The target is a type I site-specific deoxyribonuclease, a restriction enzyme of the kind bacteria use to cut foreign DNA. The sequence studied may represent a single domain.

Target sequence: MAISAPESIVKLVKKFKDNEHIYTSSDFDEENTKIEFINPFFEALGWDVHNKKEKAPQYKEVVFEDTVKINGKVKAPDYSFRLGGQKIFFVEAKKPSVKLDKDKHPAFQARRYAWNAKLPLSILTDFEEFAVYETNSKPHKKQNASVDRIKYYKYTDYVEKWEEIYNVFSKKTSITK

The starting binder, a minibinder of 75 residues: SEEEELRRKIEELKKEAKAKVREIRERGGDSEQTRRDLAALSAILELLESAAESPDQEVSAFLYRMAATFFASVQ

The two are predicted to dock like this:
Amino acid sequence: MAISAPESIVKLVKKFKDNEHIYTSSDFDEENTKIEFINPFFEALGWDVHNKKEKAPQYKEVVFEDTVKINGKVKAPDYSFRLGGQKIFFVEAKKPSVKLDKDKHPAFQARRYAWNAKLPLSILTDFEEFAVYETNSKPHKKQNASVDRIKYYKYTDYVEKWEEIYNVFSKKTSITK
Amino acid sequence: SEEEELRRKIEELKKEAKAKVREIRERGGDSEQTRRDLAALSAILELLESAAESPDQEVSAFLYRMAATFFASVQ
């Protein structure tokens, strides 16, 4: 049975489209992008982004700014998604004025965090773009944004391709197949 | 049991993914799509290894579902 995009996703896409000039302006910052678009996006995938179930800290489904050591320095991806206390994937957020398909620095940042944490994949998104990276190989800062990018969506794809996105990233309670 | 069935599915998909890697490499070429498919298969195999190693069946099943969904897109 096909999984269609919920009304919340349809509304987010419409809101971004109807106000695109505002949301893609450099004045619309990363924090507001997280609050208005990225957090609701992952809530629609079934993740308890704000710990409404009041789980103990080590069992939260989403941890903001989860620490990772890189060359002795403490760094933090914007989101760490966990199941049963185990890290599954990271999400790195940017504001939509950042061009994720071309800018190599955000891609390097997102890949570096997941590779250092020994995760197999990572997400880089500003809601406008959604990129999934394979992170089993050490990233290098000179690599362009397309290296090890295994999936790429524009926000205009979300409704049509919701079933694909949902089947990969949703928090489900059972095996679909 | 459900645990045994999941473990069987994980091993079956690992075999299919490895066979797909071999098929792509034997066909040759170095296109952007070939590099993307091999990168996806690398992530798929790592997800399946993690699924096989996880003592938590819910985590194991989740990782398997991610891998299976990605594998369908490489086909």

The site spans strand residues such as Leu83, Ile88, Leu121, Glu134 and Ile150, a helical stretch including Asn167 to Phe169, and neighbouring loops. The binder meets it with its second and third helices. Every structure and binding outcome described here is computed, and none is measured. Each mutant is built on the best design so far, the incumbent, and compared with it.

## Mutant 1: Ser42Arg

Introducing Ser42Arg into the binder leaves its predicted affinity about the same. In helix 2, the serine hydrogen bonds to the target's Glu134 and Asn136. Arginine instead forms salt bridges with Glu134 and Asp148, while reaching Asn136 through a backbone hydrogen bond. A positive charge suits this acidic patch, but the new bonds may merely compensate for the old. The starting design remains the incumbent.

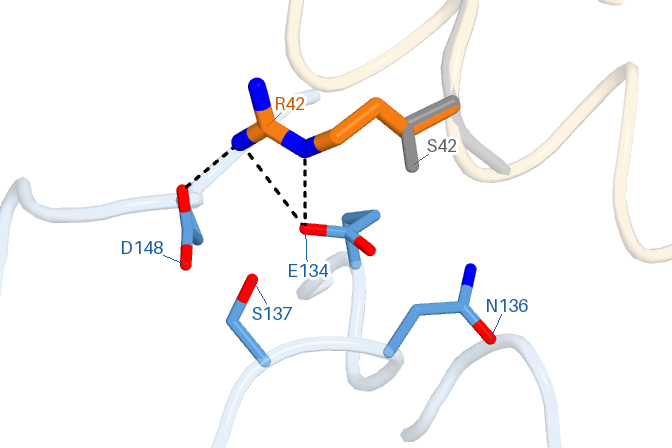
Ser42Arg beside Glu134, Asn136 and Asp148, with the old side chain in gray, the new one in orange and target residues in blue. The close-ups each come from a single predicted structure, whose polar contacts are dashed; a bond that most other predictions lack is treated as absent in the text.

## Mutant 2: Ser54Thr

For Ser54Thr, the predictions point to no real change in binding. This loop serine only grazes the target's Gln86, whereas threonine hydrogen bonds to it. Elsewhere small gains accompany small losses, including the packing of binder Met66 on target Leu121. A hydrogen bond at the edge of the site probably earns little, since water can satisfy the same groups. The mutation is not kept.

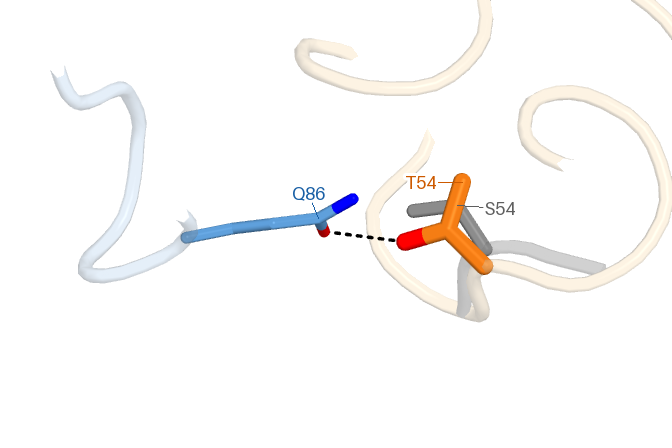
Ser54Thr and the target's Gln86.

## Mutant 3: Phe62Ala

With Phe62Ala in place, the binder is expected to bind far worse. The phenylalanine projects from helix 3 onto the target's Trp47, Leu83 and Ile88. The alanine mutant yields no reliable binding pose, so its contacts cannot be described. A methyl group presumably leaves too much of this hydrophobic patch uncovered, and Phe62 stays.

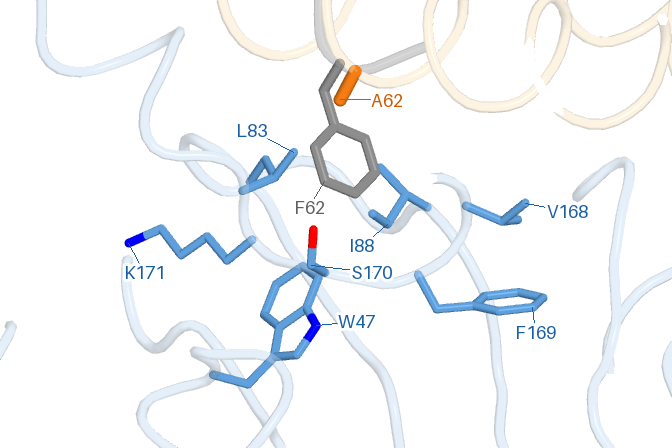
Phe62Ala with target residues including Trp47, Leu83 and Ile88.

## Mutant 4: Leu47Phe

Predicted affinity after Leu47Phe is sharply reduced. The binder's Leu47, in helix 2, rests on the target's Pro120, and phenylalanine extends that contact to Leu121. Despite this and minor gains elsewhere, the hydrogen bond from binder Ser73 to target Lys151 disappears. The rigid ring may disturb how the helices sit, although the contacts do not fully explain so large a decline. Leucine is retained.

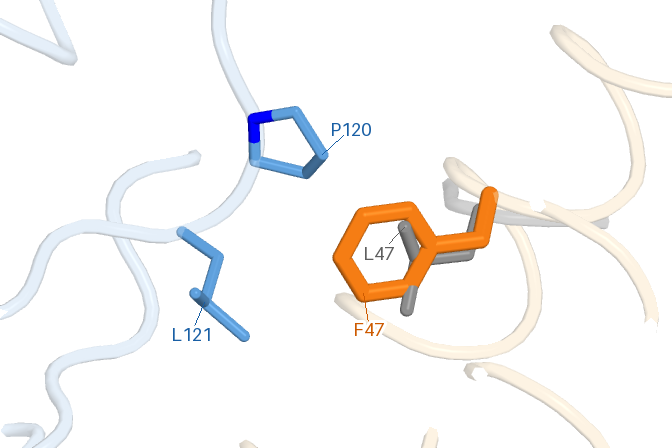
Leu47Phe beside the target's Pro120 and Leu121.

## Mutant 5: Met66Val

Met66Val severely undermines the modelled interaction. From the middle of helix 3, methionine packs against the target's Leu121 and Phe169; with valine, the binder cannot be placed with confidence. Valine is shorter, branches close to the backbone and favors helices less, so hydrophobicity alone seems insufficient here. The incumbent is unchanged.

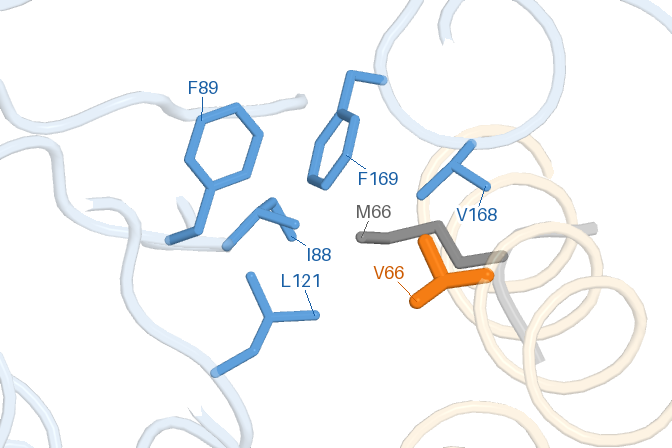
Met66Val among target residues including Ile88, Leu121 and Phe169.

## Mutant 6: Ala39Asp

Introducing Ala39Asp greatly lowers the predicted affinity. This helix 2 alanine makes only glancing contact with the target's Glu134, Asp148 and Ile150. Aspartate brings a negative charge close to both acidic residues, making repulsion the likely cause. The binder also loses the packing of Ser42 on Glu134 and of Met66 on Leu121, and the hydrogen bond from Ser73 to Lys151. The mutation is discarded.

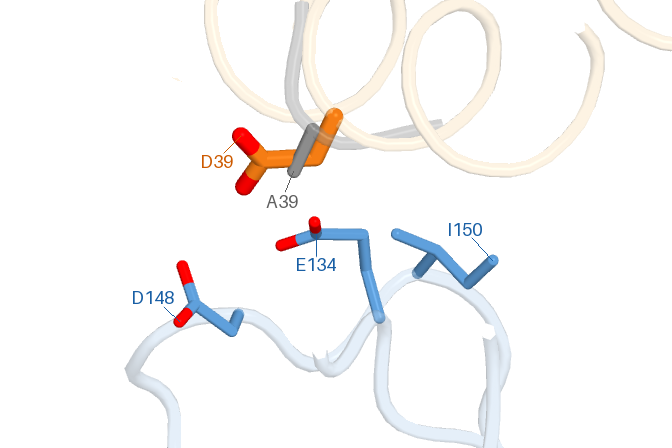
Ala39Asp near the target's Glu134, Asp148 and Ile150.

## Mutant 7: Ser50Asn

Ser50Asn moves predicted binding upward. The serine, in helix 2, has no persistent contact with the target, and the somewhat longer asparagine just brushes Pro120. So light a touch does not account for the gain, which might instead arise within the binder. This mutant becomes the incumbent.

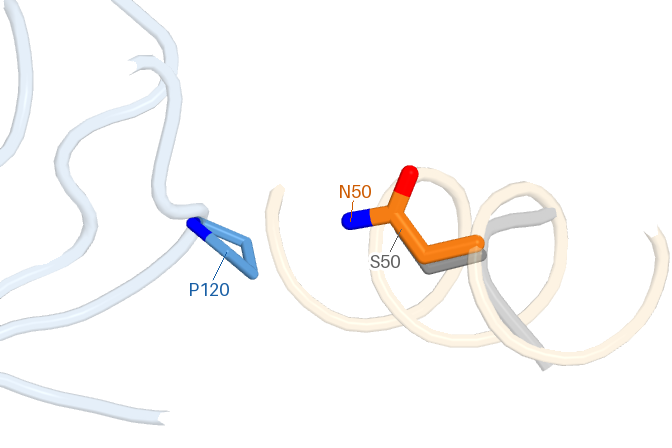
Ser50Asn and the target's Pro120.

## Mutant 8: Ser42Arg with Asn50

With Ser42Arg added to the new incumbent, the binder is expected to bind about equally well. Serine's hydrogen bonds again give way to salt bridges with the target's Glu134 and Asp148 and a backbone hydrogen bond to Asn136. Asn50 appears not to alter the balance of this exchange, and Ser42 stays.

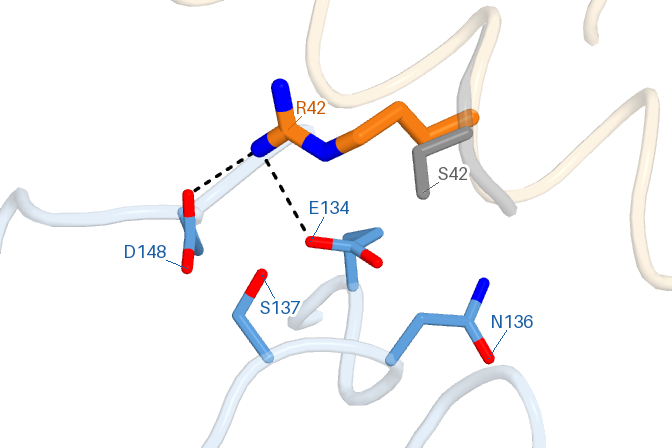
Ser42Arg with the target's Glu134, Asn136, Ser137 and Asp148.

## Mutant 9: Phe70Leu

Computed affinity after Phe70Leu is improved. In helix 3, phenylalanine packs on the target's Leu121, Ile150, Lys151 and Val168. Leucine gives up Lys151 but keeps the hydrophobic partners. Meanwhile binder Ala43 comes to rest on Leu121, and binder Thr69 gains a hydrogen bond to the backbone of target Asn167. The smaller side chain may let both helices settle more closely against the surface. The incumbent now carries Ser50Asn and Phe70Leu.

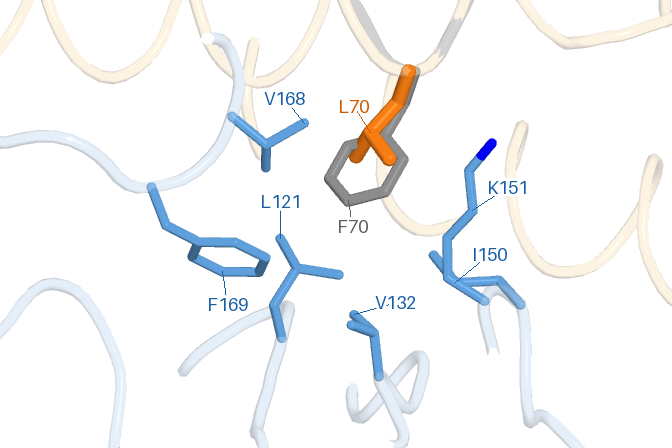
Phe70Leu among target residues including Leu121, Ile150, Lys151 and Val168.

## Mutant 10: Ser42Arg with Asn50 and Leu70

On this background, Ser42Arg leaves the modelled interaction about as strong as before. Arginine once more pairs with the target's Glu134 and Asp148, now hydrogen bonding to Ser137 rather than Asn136, while binder Leu70 loses contact with Ile150. Good charge complementarity again brings no net advantage over serine, and the mutation is set aside.

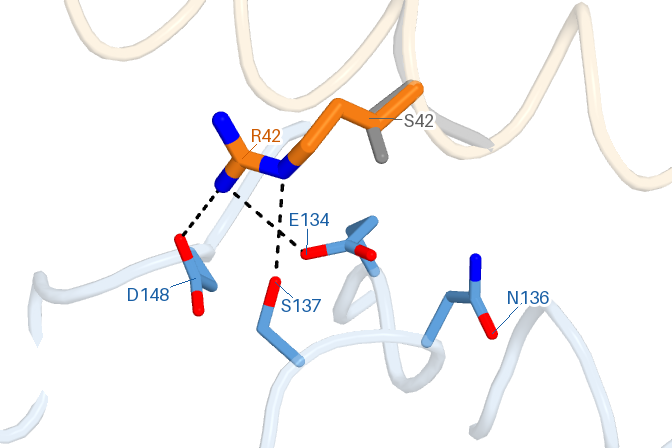
Ser42Arg near the target's Glu134, Ser137 and Asp148.

## Mutant 11: Phe62Leu

Introducing Phe62Leu roughly preserves the predicted affinity. In the incumbent, the ring contacts the target's Trp47, Leu83, Ile88, Ser170 and Lys171. Leucine keeps Trp47, Leu83 and Lys171 and adds Thr173. Binder Ala43 gains Pro120, while Met66 loses Phe169 and Leu70 loses Ile150. Set beside the alanine mutant, this suggests that the position needs hydrophobic bulk but not necessarily an aromatic ring. The incumbent keeps Phe62.

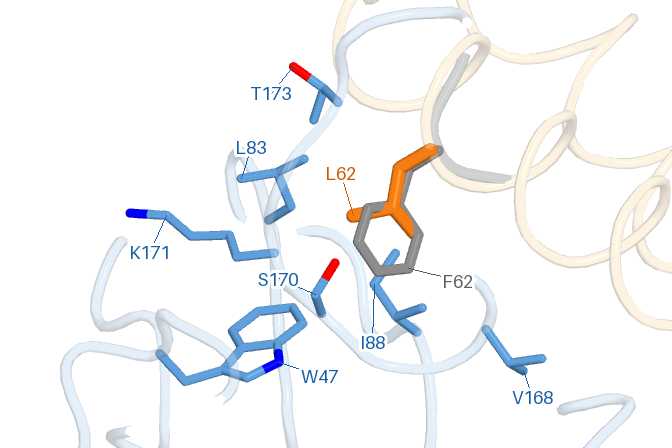
Phe62Leu with target residues including Trp47, Leu83, Lys171 and Thr173.

## Mutant 12: Glu58Met

With Glu58Met, the predicted direction is steeply downward. The glutamate, early in helix 3, lies only lightly against the target's Leu83 in the incumbent. Methionine packs on that leucine, but binder Ala43 loses Leu121 and Leu70 loses Ile150. A peripheral contact may thus come at the expense of central ones, and a negative charge near the start of a helix often stabilizes it. Neither explanation is certain, and Glu58 is retained.

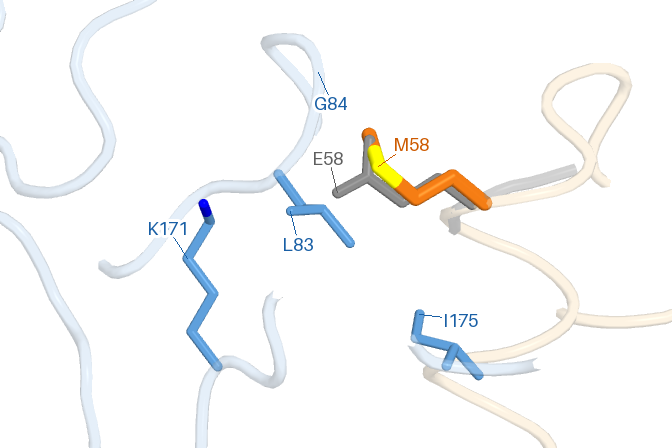
Glu58Met with the target's Leu83, Gly84, Lys171 and Ile175.

## Mutant 13: Phe62Asp

Carrying Phe62Asp, the binder is expected to bind worse. Of phenylalanine's partners on the target, aspartate keeps only Leu83. Along helix 3, Met66 loses Phe169, Thr69 its hydrogen bond to Asn167, and Leu70 its contact with Ile150. A short, charged side chain is a poor match for a hydrophobic patch, consistent with the other substitutions here, though the contacts do not show why the decline is milder than alanine's on the starting design. The mutation is not adopted.

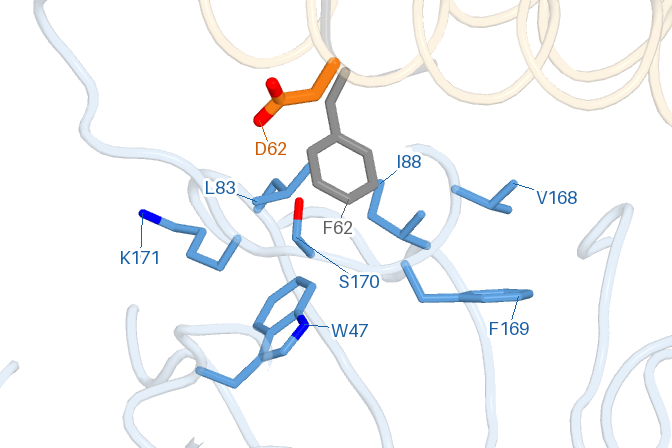
Phe62Asp with target residues including Trp47, Leu83 and Ile88.

## Mutant 14: Thr69Phe

Predicted affinity after Thr69Phe is much reduced. This helix 3 threonine packs on the target's Asn167 and Val168 and hydrogen bonds to the Asn167 backbone. Phenylalanine cannot make that bond and instead contacts Leu121, Val132, Ile150, Lys151 and Val168, as the whole binder shifts. Binder Leu6 and Lys9 reach Ile175, but Ala40 leaves Ile150, Ser42 leaves Glu134, and Arg36 approaches the like-charged target Arg111. The ring appears to find room by displacing the rest of the interface, so Thr69 stays.

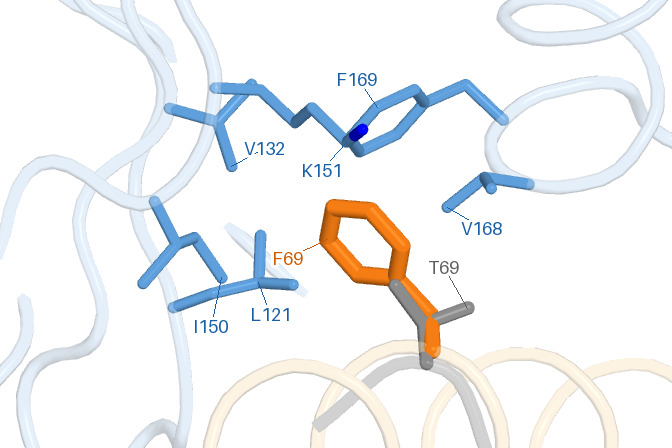
Thr69Phe near the target's Leu121, Val132, Ile150 and Val168, with the old binder laid onto the new pose.

## Mutant 15: Lys9Arg

The modelled interaction is essentially undisturbed by Lys9Arg. The lysine, in helix 1, makes no lasting contact with the target, whereas arginine packs on Ile175. The charge is conserved, and the added contact is probably too peripheral to matter. The incumbent stands.

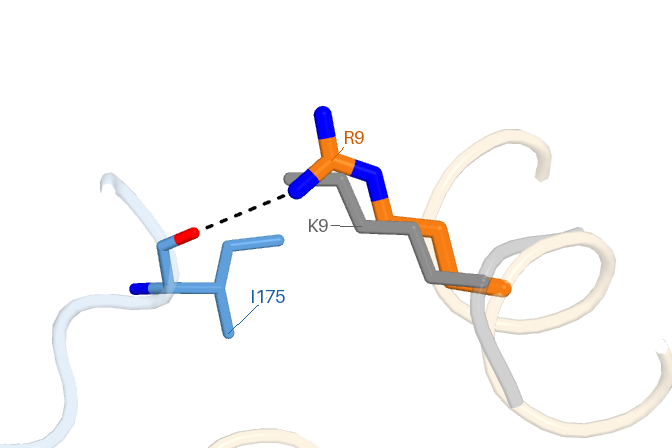
Lys9Arg and the target's Ile175.

## Mutant 16: Ser54Thr with Asn50 and Leu70

Introducing Ser54Thr into the current incumbent keeps the predicted affinity about level. Threonine again turns a faint contact with the target's Gln86 into a hydrogen bond, this time without changes elsewhere. That supports the inference that the bond itself is worth little, and the mutation is not carried forward.

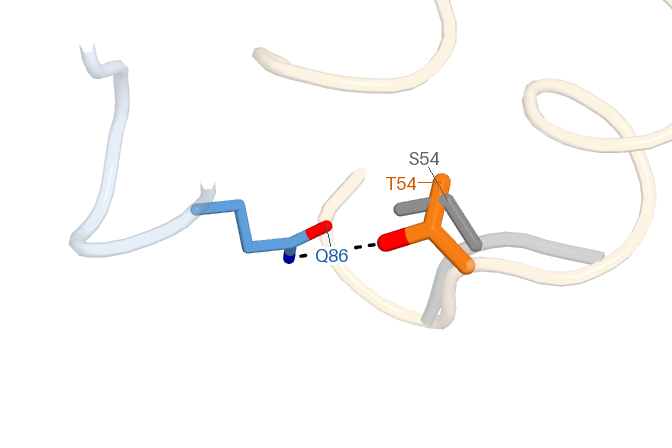
Ser54Thr beside the target's Gln86.

## Mutant 17: Leu63Met

Leu63Met shifts predicted binding in neither direction. The helix 3 leucine packs on the target's Ile88, while methionine only skims Gln86, Lys87 and Ile88. The position seems to tolerate looser packing from a hydrophobic residue of similar size. Leu63 is retained.

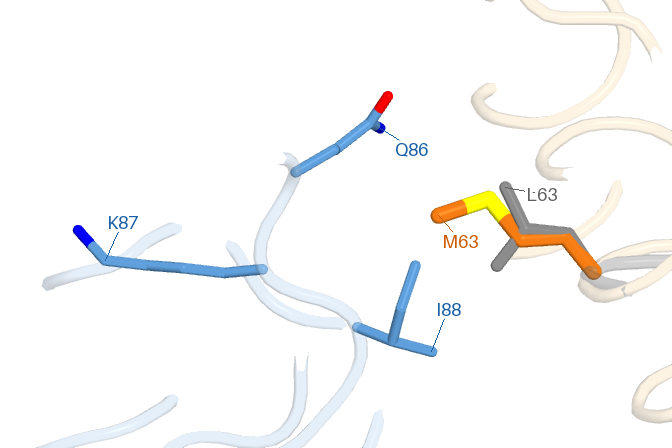
Leu63Met near the target's Gln86, Lys87 and Ile88.

## The final design and the demands of the target

The best design carries Ser50Asn and Phe70Leu. It is predicted to bind far better than the starting design, with a confidently modelled interface.

Final sequence: SEEEELRRKIEELKKEAKAKVREIRERGGDSEQTRRDLAALSAILELLENAAESPDQEVSAFLYRMAATLFASVQ

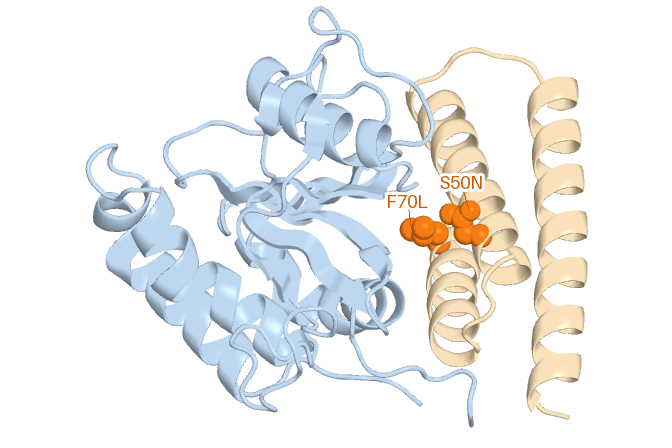
The final complex, with the target in pale blue, the binder in pale orange and the side chains that differ from the start as orange spheres.

The predictions favor a hydrophobic face on helix 3 with carefully sized side chains. Binder position 62 needs phenylalanine or leucine over the target's Trp47 and Leu83. Position 66 favors the reach of methionine, which finally lies on Ile88, Val168 and Phe169, and position 70 prefers leucine to phenylalanine against Leu121, Ile150 and Val168. Thr69 supplies a compact hydrogen-bonding group for the Asn167 backbone. Binder Arg65 and Ser73 also form hydrogen bonds, although neither is tested by mutation.

On helix 2, the predictions favor leucine at 47 against the target's Pro120, asparagine at 50 for reasons that remain unclear, and either serine or arginine at 42 beside Glu134. They disfavor negative charge at 39, short side chains at 62 and 66, phenylalanine at 47 or 69, and methionine in place of Glu58. Extra contacts at the rim bring no predicted benefit in themselves; the favored designs are those that keep both helices seated on the hydrophobic center of the site.